The target is the succinate dehydrogenase flavin-adding protein (antitoxin of the CptAB toxin-antitoxin system) from a Hyphomicrobiales bacterium.

Target sequence: MIKNLPDTQNRRKRVLWRARHRGMKEMDLMLGRYAEQNLAGMNEAQLTEFETILEVSDALLLDWLTGKSETPDDFQTVMFTQIKSQSFLTSDYKKL

Starting antibody Fv, with heavy chain (HC) and light chain (LC) each numbered sequentially: VH: QVQLVQSGPEVKKPGTSMKISCKASGFTLTNYAVQWVRQARGQRLEWIGWIIVGPGSTNYAQKFQERVTITRDMSTSTAYMELSSLRSEDTAVYYCAAELGPSFTLGYWGQGTLVTVSS VL: DIQMTQSPSSLSASVGDRVTITCRASQSVRSNLNWYQQKPGRAPKLLIYAASSLHSGVPSRFSGSGSGTDFTLTISSLQPEDFATYYCQQNLRLPLTFGQGTKLEIK

Predicted structure:
């Protein structure tokens, strides 16, 4: 018997796929790693915030994350700070 | 299961530094943030800063930025908070806190460490 | 920094009473609002996260509501072990900030 997945589980699968498939390697690693590690623990409000971040273009998002341009106030949040702390060059990234 | 155990109380003179340890047990260091909060007698809880344990990235409240250093040792599952140039106003109970998962909610707290700064 | 203001600063109530504590943020914190209970000489204990989600092991008499700037913690039927100080805390923006606390005393 095939059970339908809850809408929240389908939403999480889509969000994970979007985070992994940005088209820019640095963004795929940063957002994909963050999603892989944290997505299961996000509540509805956190999912909405993360989805909003995923809607930003890779070029603009990279400018904010590297400090090339100033992050807009709406994105100066704990979640964005946590994403910014992801390093695809650290040994801890490779262990995960 | 999950425990945060802090080092014992300290009595310090003004102008010196103190360093508190916070040993975690019952979980694997990964993406957790270990956060530091203090509470002076009769006052509210005050956030000092955090360390995201995996990458070792820190963020400090601006008030503490020039005096605080938060570090971790992943091999011993221990975080540290050092506060320099101590003043009498730094007398407080210092807590480490952590969460399981990404929410930055303080679900697990150490027992607290009283630091007394007096001449 | 986002300032968190609690009301009342203290209150006295009897076992069985319904108790309501409010928390106001100086700017919107969306639903990023936590409630903690602290007993004298002890570390704080998480009660509510994300404004309304009950933390594991917390009795169902505790509930949270609100969003944006105005939040409420409710204890539907006060028990003797609920004597404590209660703190709200926002976790939308750094630095994380706490309310000044509400001391709940049993009559």
């Amino acid at each position: 018997m095939i059970k339908n997945l809850p809408d929240t589980q389908n939403r999480r699968k889509r969000v994970l796929w979007r985070a992994r498939h940005r088209g820019m390697k640095e963004m795929d690693l940063m957002l994909g790693r963050y999603a892989e590690q944290n997505l299961a623990g996000m509540n509805e409000a956190q999912l909405t915030e993360f989805e909003t971040i995923l809607e930003v273009s890779d070029a603009l998002l990279l400018d904010w994350l590297t400090g090339k341009s100033e992050t807009p106030d709406d994105f100066q949040t704990v979640m964005f700070t946590q994403i910014k702390s992801q390093s695809f060059l650290t040994s801890d990234y490779k262990k995960l | 299961q999950v425990q945060l155990v802090q080092s014992g109380p300290e009595v310090k003179k003004p102008g010196t530094s103190m360093k508190i340890s916070c040993k975690a047990s019952g979980f694997t260091l990964t993406n957790y943030a270990v956060q530091w909060v203090r509470q002076a007698r009769g006052q509210r809880l005050e956030w000092i800063g955090w360390i995201i344990v995996g990458p070792g990235s820190t963020n400090y409240a601006q008030k503490f930025q020039e005096r605080v250093t938060i570090t971790r040792d992943m091999s011993t599952s221990t975080a540290y908070m050092e506060l320099s140039s101590l003043r009498s106003e730094d007398t407080a109970v210092y807590y480490c806190a952590a969460e399981l998962g990404p929410s930055f909610t303080l679900g697990y707290w150490g027992q607290g460490t009283l630091v007394t700064v007096s001449s | 920094d986002i300032q968190m203001t609690q009301s009342p600063s203290s209150l006295s109530a009897s076992v069985g009473d319904r108790v309501t504590i409010t928390c106001r943020a100086s700017q919107s914190v969306r639903s990023n609002l936590n409630w903690y209970q602290q007993k004298p000489g002890r570390a704080p204990k998480l009660l509510i996260y994300a404004a309304s989600s009950l933390h594991s092991g917390v009795p169902s008499r505790f509930s949270g509501s609100g969003s944006g700037t105005d939040f409420t913690l409710t204890i539907s039927s006060l028990q003797p072990e609920d004597f404590a100080t209660y703190y709200c805390q926002q976790n939308l923006r750094l630095p994380l900030t706490f309310g000044q606390g509400t001391k709940l005393e049993i009559k």

All structures here are computed, and the effects on binding are estimates that no experiment has tested.

The first mutant pairs HC S103P with LC R93K, and is predicted to be a tighter binder than the starting design. In CDR-H3, Ser103 only grazes target Gln46, whereas proline rests its nonpolar ring against target Met42. In CDR-L3, Lys93 does what arginine did, forming a salt bridge with target Asp73 and hydrogen bonds to the target backbone at Asp73 and Gln76.

The pose also shifts: HC Ile52 meets target Ser85, LC Ser53 hydrogen-bonds to target Asn43, and HC Pro102 leaves target Asn38. Neither substitution can be credited alone, and both are carried forward into the running best.

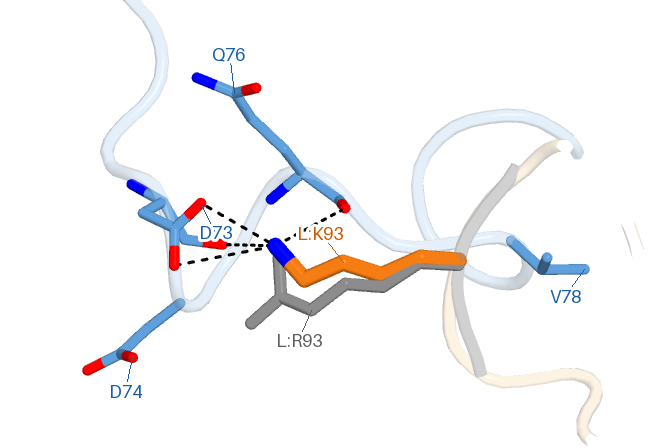
LC R93K, with the old side chain in gray, the new one in orange, and target Asp73, Asp74, Gln76 and Val78 in blue. Only one of the repeated predictions is pictured each time, with dashes for its possible hydrogen bonds; some don't hold up in repeat predictions, and the text doesn't count them.

With LC Y49T, the modeled complex seems about as tightly bound as the running best. This framework tyrosine brushes target Gly41, Asn43 and Gln46, while the shorter threonine makes no lasting contact. The recently gained HC Ile52 and LC Ser53 contacts disappear, as does the packing of HC Trp50 against target Thr81, all without evident cost. Tyrosine stays.

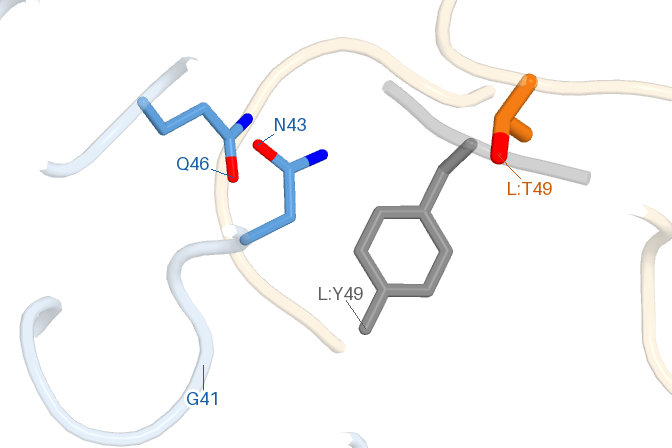
LC Y49T beside target Gly41, Asn43 and Gln46.

Were the binder to take on LC S53R, the predicted result would be a large loss of binding. Ser53, in CDR-L2, hydrogen-bonds to target Asn43, but the arginine mutant cannot be placed reliably on the target. Since the previous mutant loses the same bond harmlessly, arginine's bulk or charge is the likelier problem. Serine is kept.

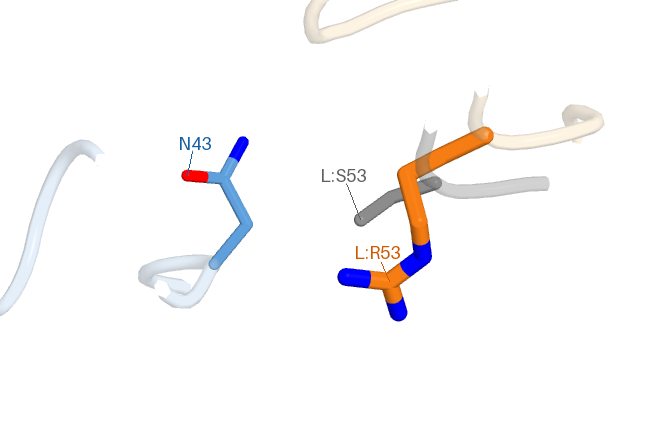
LC S53R beside target Asn43.

The expected effect of LC R30L together with LC N32R is that binding gets much weaker. In CDR-L1, Arg30 forms a salt bridge with target Glu49 and a hydrogen bond to the backbone of target Asp74, while Asn32 lightly touches that glutamate. The mutant has no dependable binding pose. Leucine cannot make these polar contacts, and an arginine two positions along apparently does not compensate, though either substitution could be responsible. Both are dropped.

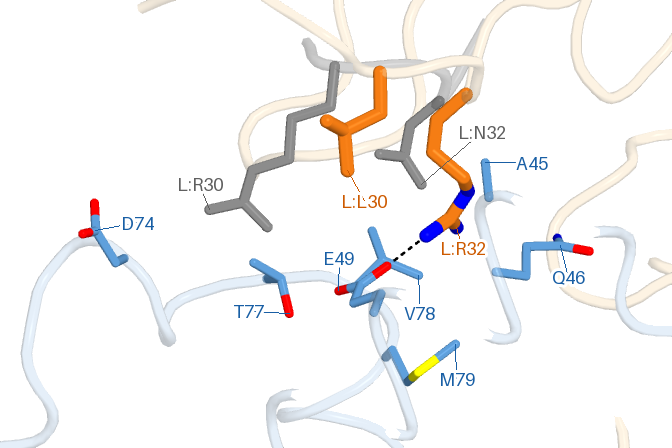
LC R30L and N32R with target Ala45, Gln46, Glu49, Asp74, Thr77, Val78 and Met79.

Predicted binding by the HC N31D mutant surpasses that of the running best. In CDR-H1, Asn31 lies against target Gln37, and the similarly sized aspartate hardly touches it, so the contacts do not explain the gain. The new negative charge might interact favorably with nearby target Arg33, but no salt bridge appears. HC Asp31 joins the running best.

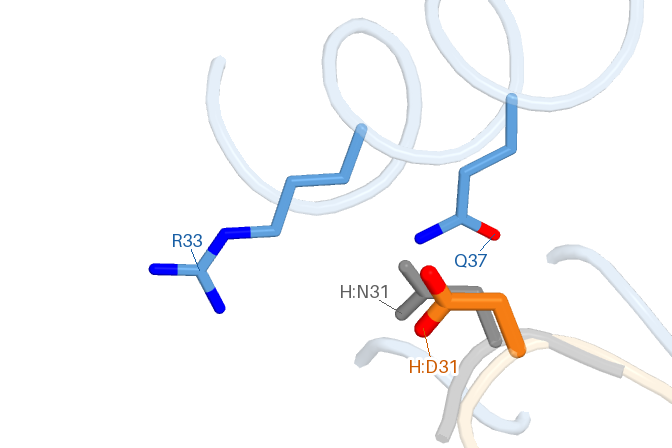
HC N31D with target Arg33 and Gln37.

LC N32S likely makes the antibody a looser binder than the running best, as modeled. In the current structure, Asn32 of CDR-L1 hydrogen-bonds to target Glu49. Serine is also polar but holds no stable contact, probably because it is too short to reach the carboxylate. Asparagine remains.

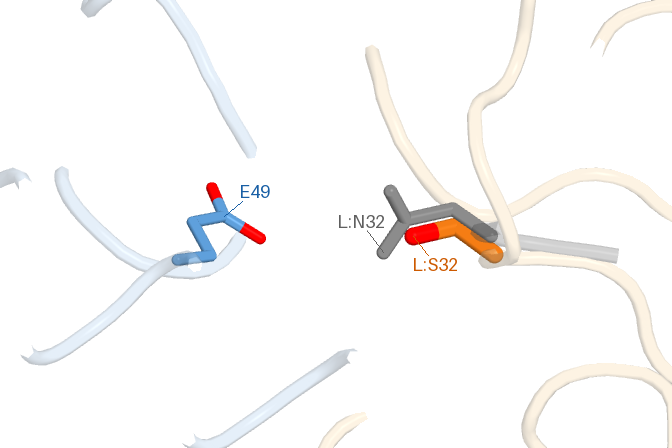
LC N32S beside target Glu49.

With LC Y49S, the computed complex seems more loosely bound, so tyrosine is retained. Its light contacts with target Gly41, Asn43 and Gln46 vanish. LC Asn32 also lets go of target Glu49, and LC Ala50 of target Asn43 and Gln46, and new packing by HC Pro102, HC Pro103 and LC Leu94 does not appear to compensate. Threonine is tolerated here in an earlier background, so the position may need some bulk to support its neighbors, though not necessarily a ring.

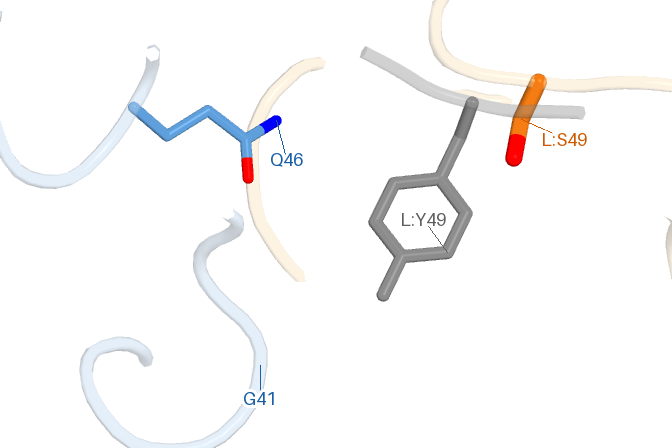
LC Y49S with target Gly41 and Gln46.

Were the binder to adopt HC P55H, the expected result would be a loss of binding. Proline and histidine at this CDR-H2 position both sit against target Ser85, so the contacts offer no explanation. One possibility is that proline's restricted backbone helps hold the loop in shape. The running best is unchanged.

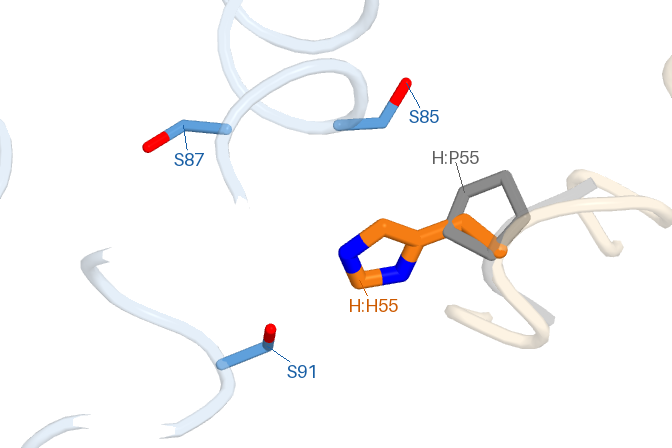
HC P55H with target Ser85, Ser87 and Ser91.

The predicted effect of HC P103G is that binding gets far weaker. Pro103 of CDR-H3 now nestles against target Asn38 and Met42. Glycine keeps neither contact, and the bond from LC Asn32 to target Glu49 goes too. Removing the ring takes away packing surface and frees the backbone, which plausibly makes the loop costlier to order on binding. Proline stays.

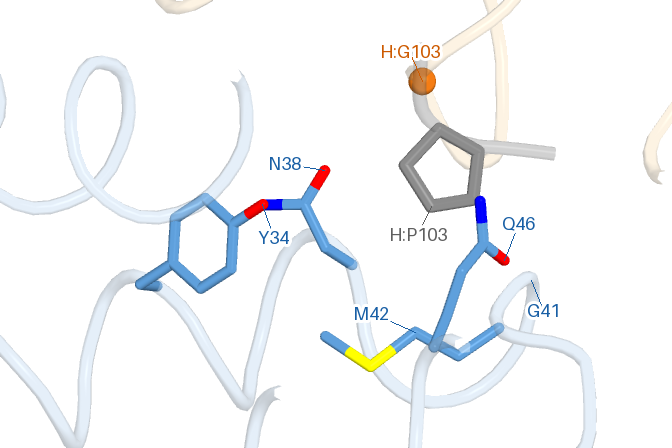
HC P103G with target Tyr34, Asn38, Gly41, Met42 and Gln46.

Computed binding by the LC A50V mutant trails far behind that of the running best. In CDR-L2, Ala50 fits against target Gln46 and hydrogen-bonds through its backbone to target Asn43. Valine touches both residues but loses that bond, along with those from LC Ser53 to target Asn43 and LC Asn32 to target Glu49. The branched side chain may wedge this polar patch apart, outweighing new contacts by HC Ser57 and LC Leu94. Alanine is kept.

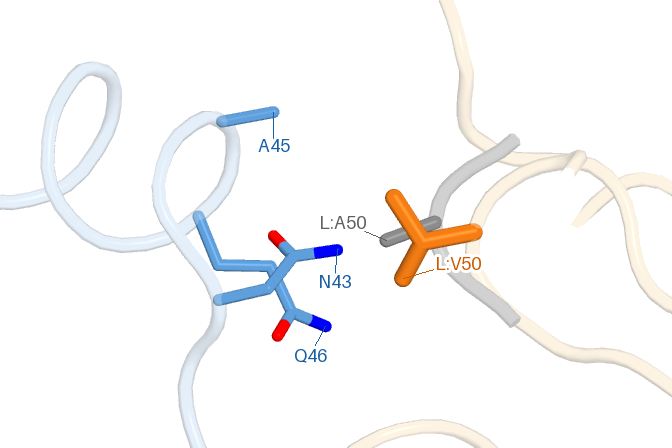
LC A50V with target Asn43, Ala45 and Gln46.

HC F104S is predicted to make the antibody a tighter binder than the running best. In CDR-H3, Phe104 presses against target Val78, Met79 and Gln82. Serine gives up that packing and instead hydrogen-bonds to target Gln82. A small hydroxyl group may suit the glutamine's amide better than an aromatic ring does, or it may relieve crowding. HC Ser104 is carried forward.

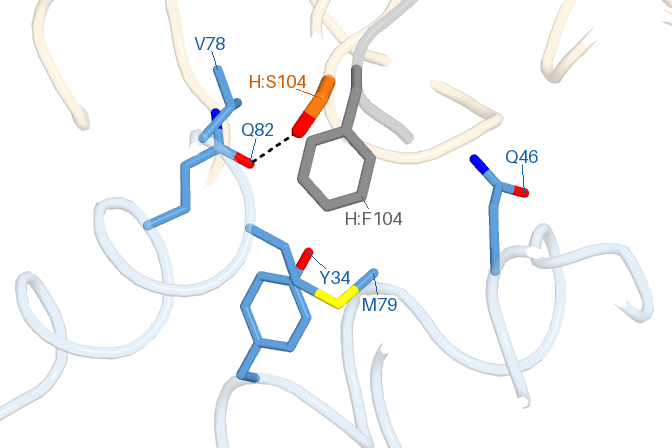
HC F104S with target Tyr34, Gln46, Val78, Met79 and Gln82.

With HC G54R, the modeled complex seems about as tightly bound as before. Gly54 in CDR-H2 has no persistent contact, whereas arginine reaches target Arg33 and lies against it. This brings two positive charges together, and their repulsion may cancel the added packing. The substitution is not adopted.

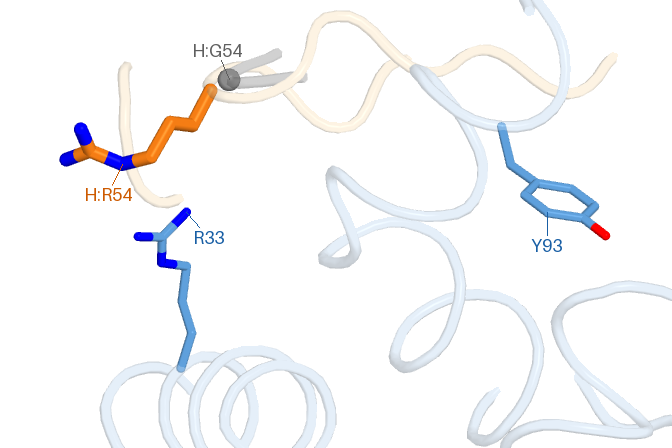
HC G54R with target Arg33 and Tyr93.

Were the binder to take on HC D31N and HC G54R together, the prediction would be essentially no change in binding. HC residue 31 skims target Gln37 in either form, and HC Arg54 now grazes it too, where glycine makes no contact. LC Arg30 loses its salt bridge to target Glu49. Undoing HC N31D has no clear cost here, which suggests that its benefit depends on context. The running best keeps HC Asp31 and Gly54.

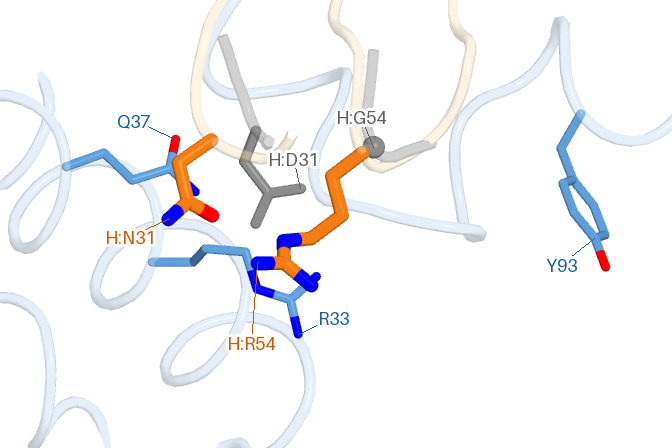
HC D31N and G54R with target Arg33, Gln37 and Tyr93.

The expected effect of HC L100I is that binding gets neither stronger nor weaker. Although the position belongs to CDR-H3, neither side chain steadily engages the target. Exchanging hydrophobic isomers presumably leaves the loop much as it is, and leucine remains.

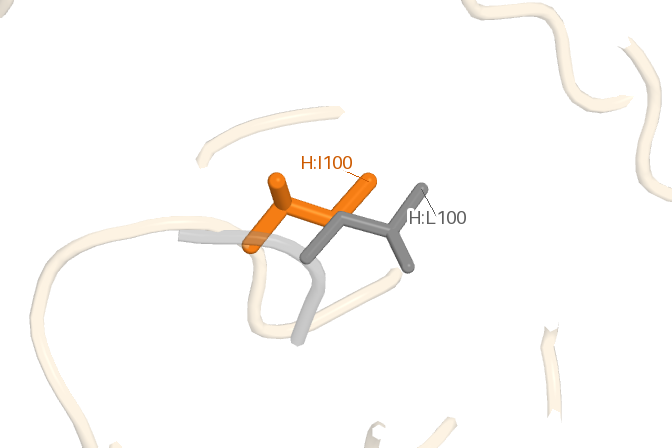
HC L100I, with no target residue near enough to be drawn.

Predicted binding by the HC G101K mutant falls far short of that of the running best. Gly101 in CDR-H3 has no stable contact, while lysine lies along target Gln37 and hydrogen-bonds to its backbone. HC Pro102 gains packing too, but HC Pro103 trades target Met42 for Tyr34, and hydrogen bonds from LC Tyr49 and LC Lys93 to the target backbone at Gly41 and Gln76 are lost. Accommodating lysine seems to disturb the wider fit, so glycine stays.

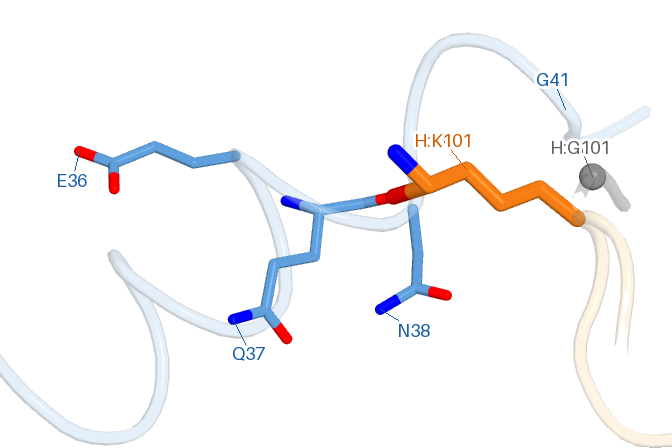
HC G101K with target Glu36, Gln37, Asn38 and Gly41.

LC N91S likely makes the antibody neither a tighter nor a looser binder, as computed. At this CDR-L3 position, asparagine and serine both make only glancing contact with target Val78, so there seems little to gain or lose between these small polar residues. Asparagine is retained.

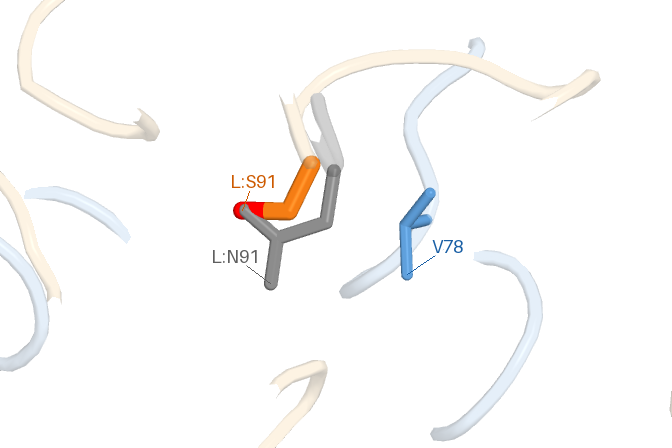
LC N91S beside target Val78.

With LC R30Y, the complex is predicted to be far more loosely bound, and the substitution is dropped. Arginine links CDR-L1 to target Glu49 and the backbone of target Asp74, whereas the tyrosine mutant finds no reliable pose. The salt bridge disappears at little cost in the HC D31N and G54R mutant, so arginine's value probably also lies in its backbone hydrogen bond, flexible reach or overall charge.

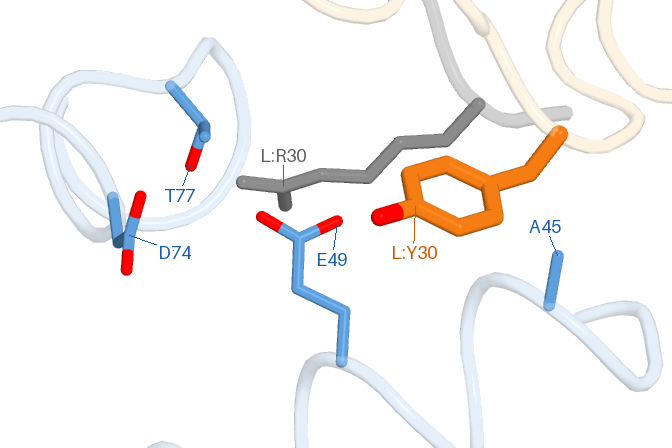
LC R30Y with target Ala45, Glu49, Asp74 and Thr77.

The best design overall carries HC N31D, HC S103P, HC F104S and LC R93K. It is predicted to bind far better than the starting antibody, with moderate confidence in the modeled interface.

Final sequence: VH: QVQLVQSGPEVKKPGTSMKISCKASGFTLTDYAVQWVRQARGQRLEWIGWIIVGPGSTNYAQKFQERVTITRDMSTSTAYMELSSLRSEDTAVYYCAAELGPPSTLGYWGQGTLVTVSS VL: DIQMTQSPSSLSASVGDRVTITCRASQSVRSNLNWYQQKPGRAPKLLIYAASSLHSGVPSRFSGSGSGTDFTLTISSLQPEDFATYYCQQNLKLPLTFGQGTKLEIK

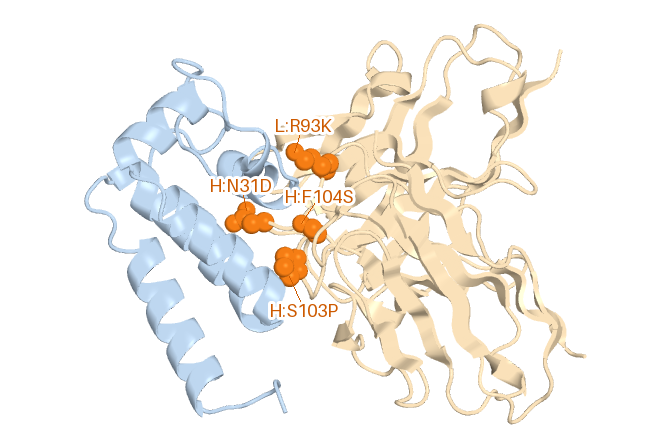
The final complex, with the target in pale blue, the binder in pale orange, and side chains that differ from the start as orange spheres.

Against this target, the predictions favor a light chain that offers long, positive side chains to the acidic surface: LC Arg30 toward target Glu49 and Asp74, and lysine or arginine at LC 93 toward target Asp73. Around target Asn43 they favor the small LC Ala50 and Ser53, with LC Tyr49 bonding to the backbone of target Gly41. Asparagine is preferred to serine at LC 32. Nonpolar packing comes from LC Leu92, LC Leu94 and HC Trp50, which together cover target Thr77, Val78, Thr81 and Gln82, and LC Leu92 adds a backbone hydrogen bond to target Val78.

Elsewhere on the heavy chain, the models favor Ile52 and Pro55 against target Ser85, and a rigid Pro103 against target Asn38, Gly41 and Met42. Target Gln82 is matched by hydrogen-bonding partners, HC Ser104 and Glu99. Aspartate at HC 31 is favored in at least one background.

The predictions argue against uncharged replacements for LC Arg30, added bulk at LC 50, LC 53 or HC 101, serine at LC 49, histidine at HC 55 and glycine at HC 103. They also suggest that a new contact is worth little if it brings like charges together or disrupts the hydrogen bonds already in place.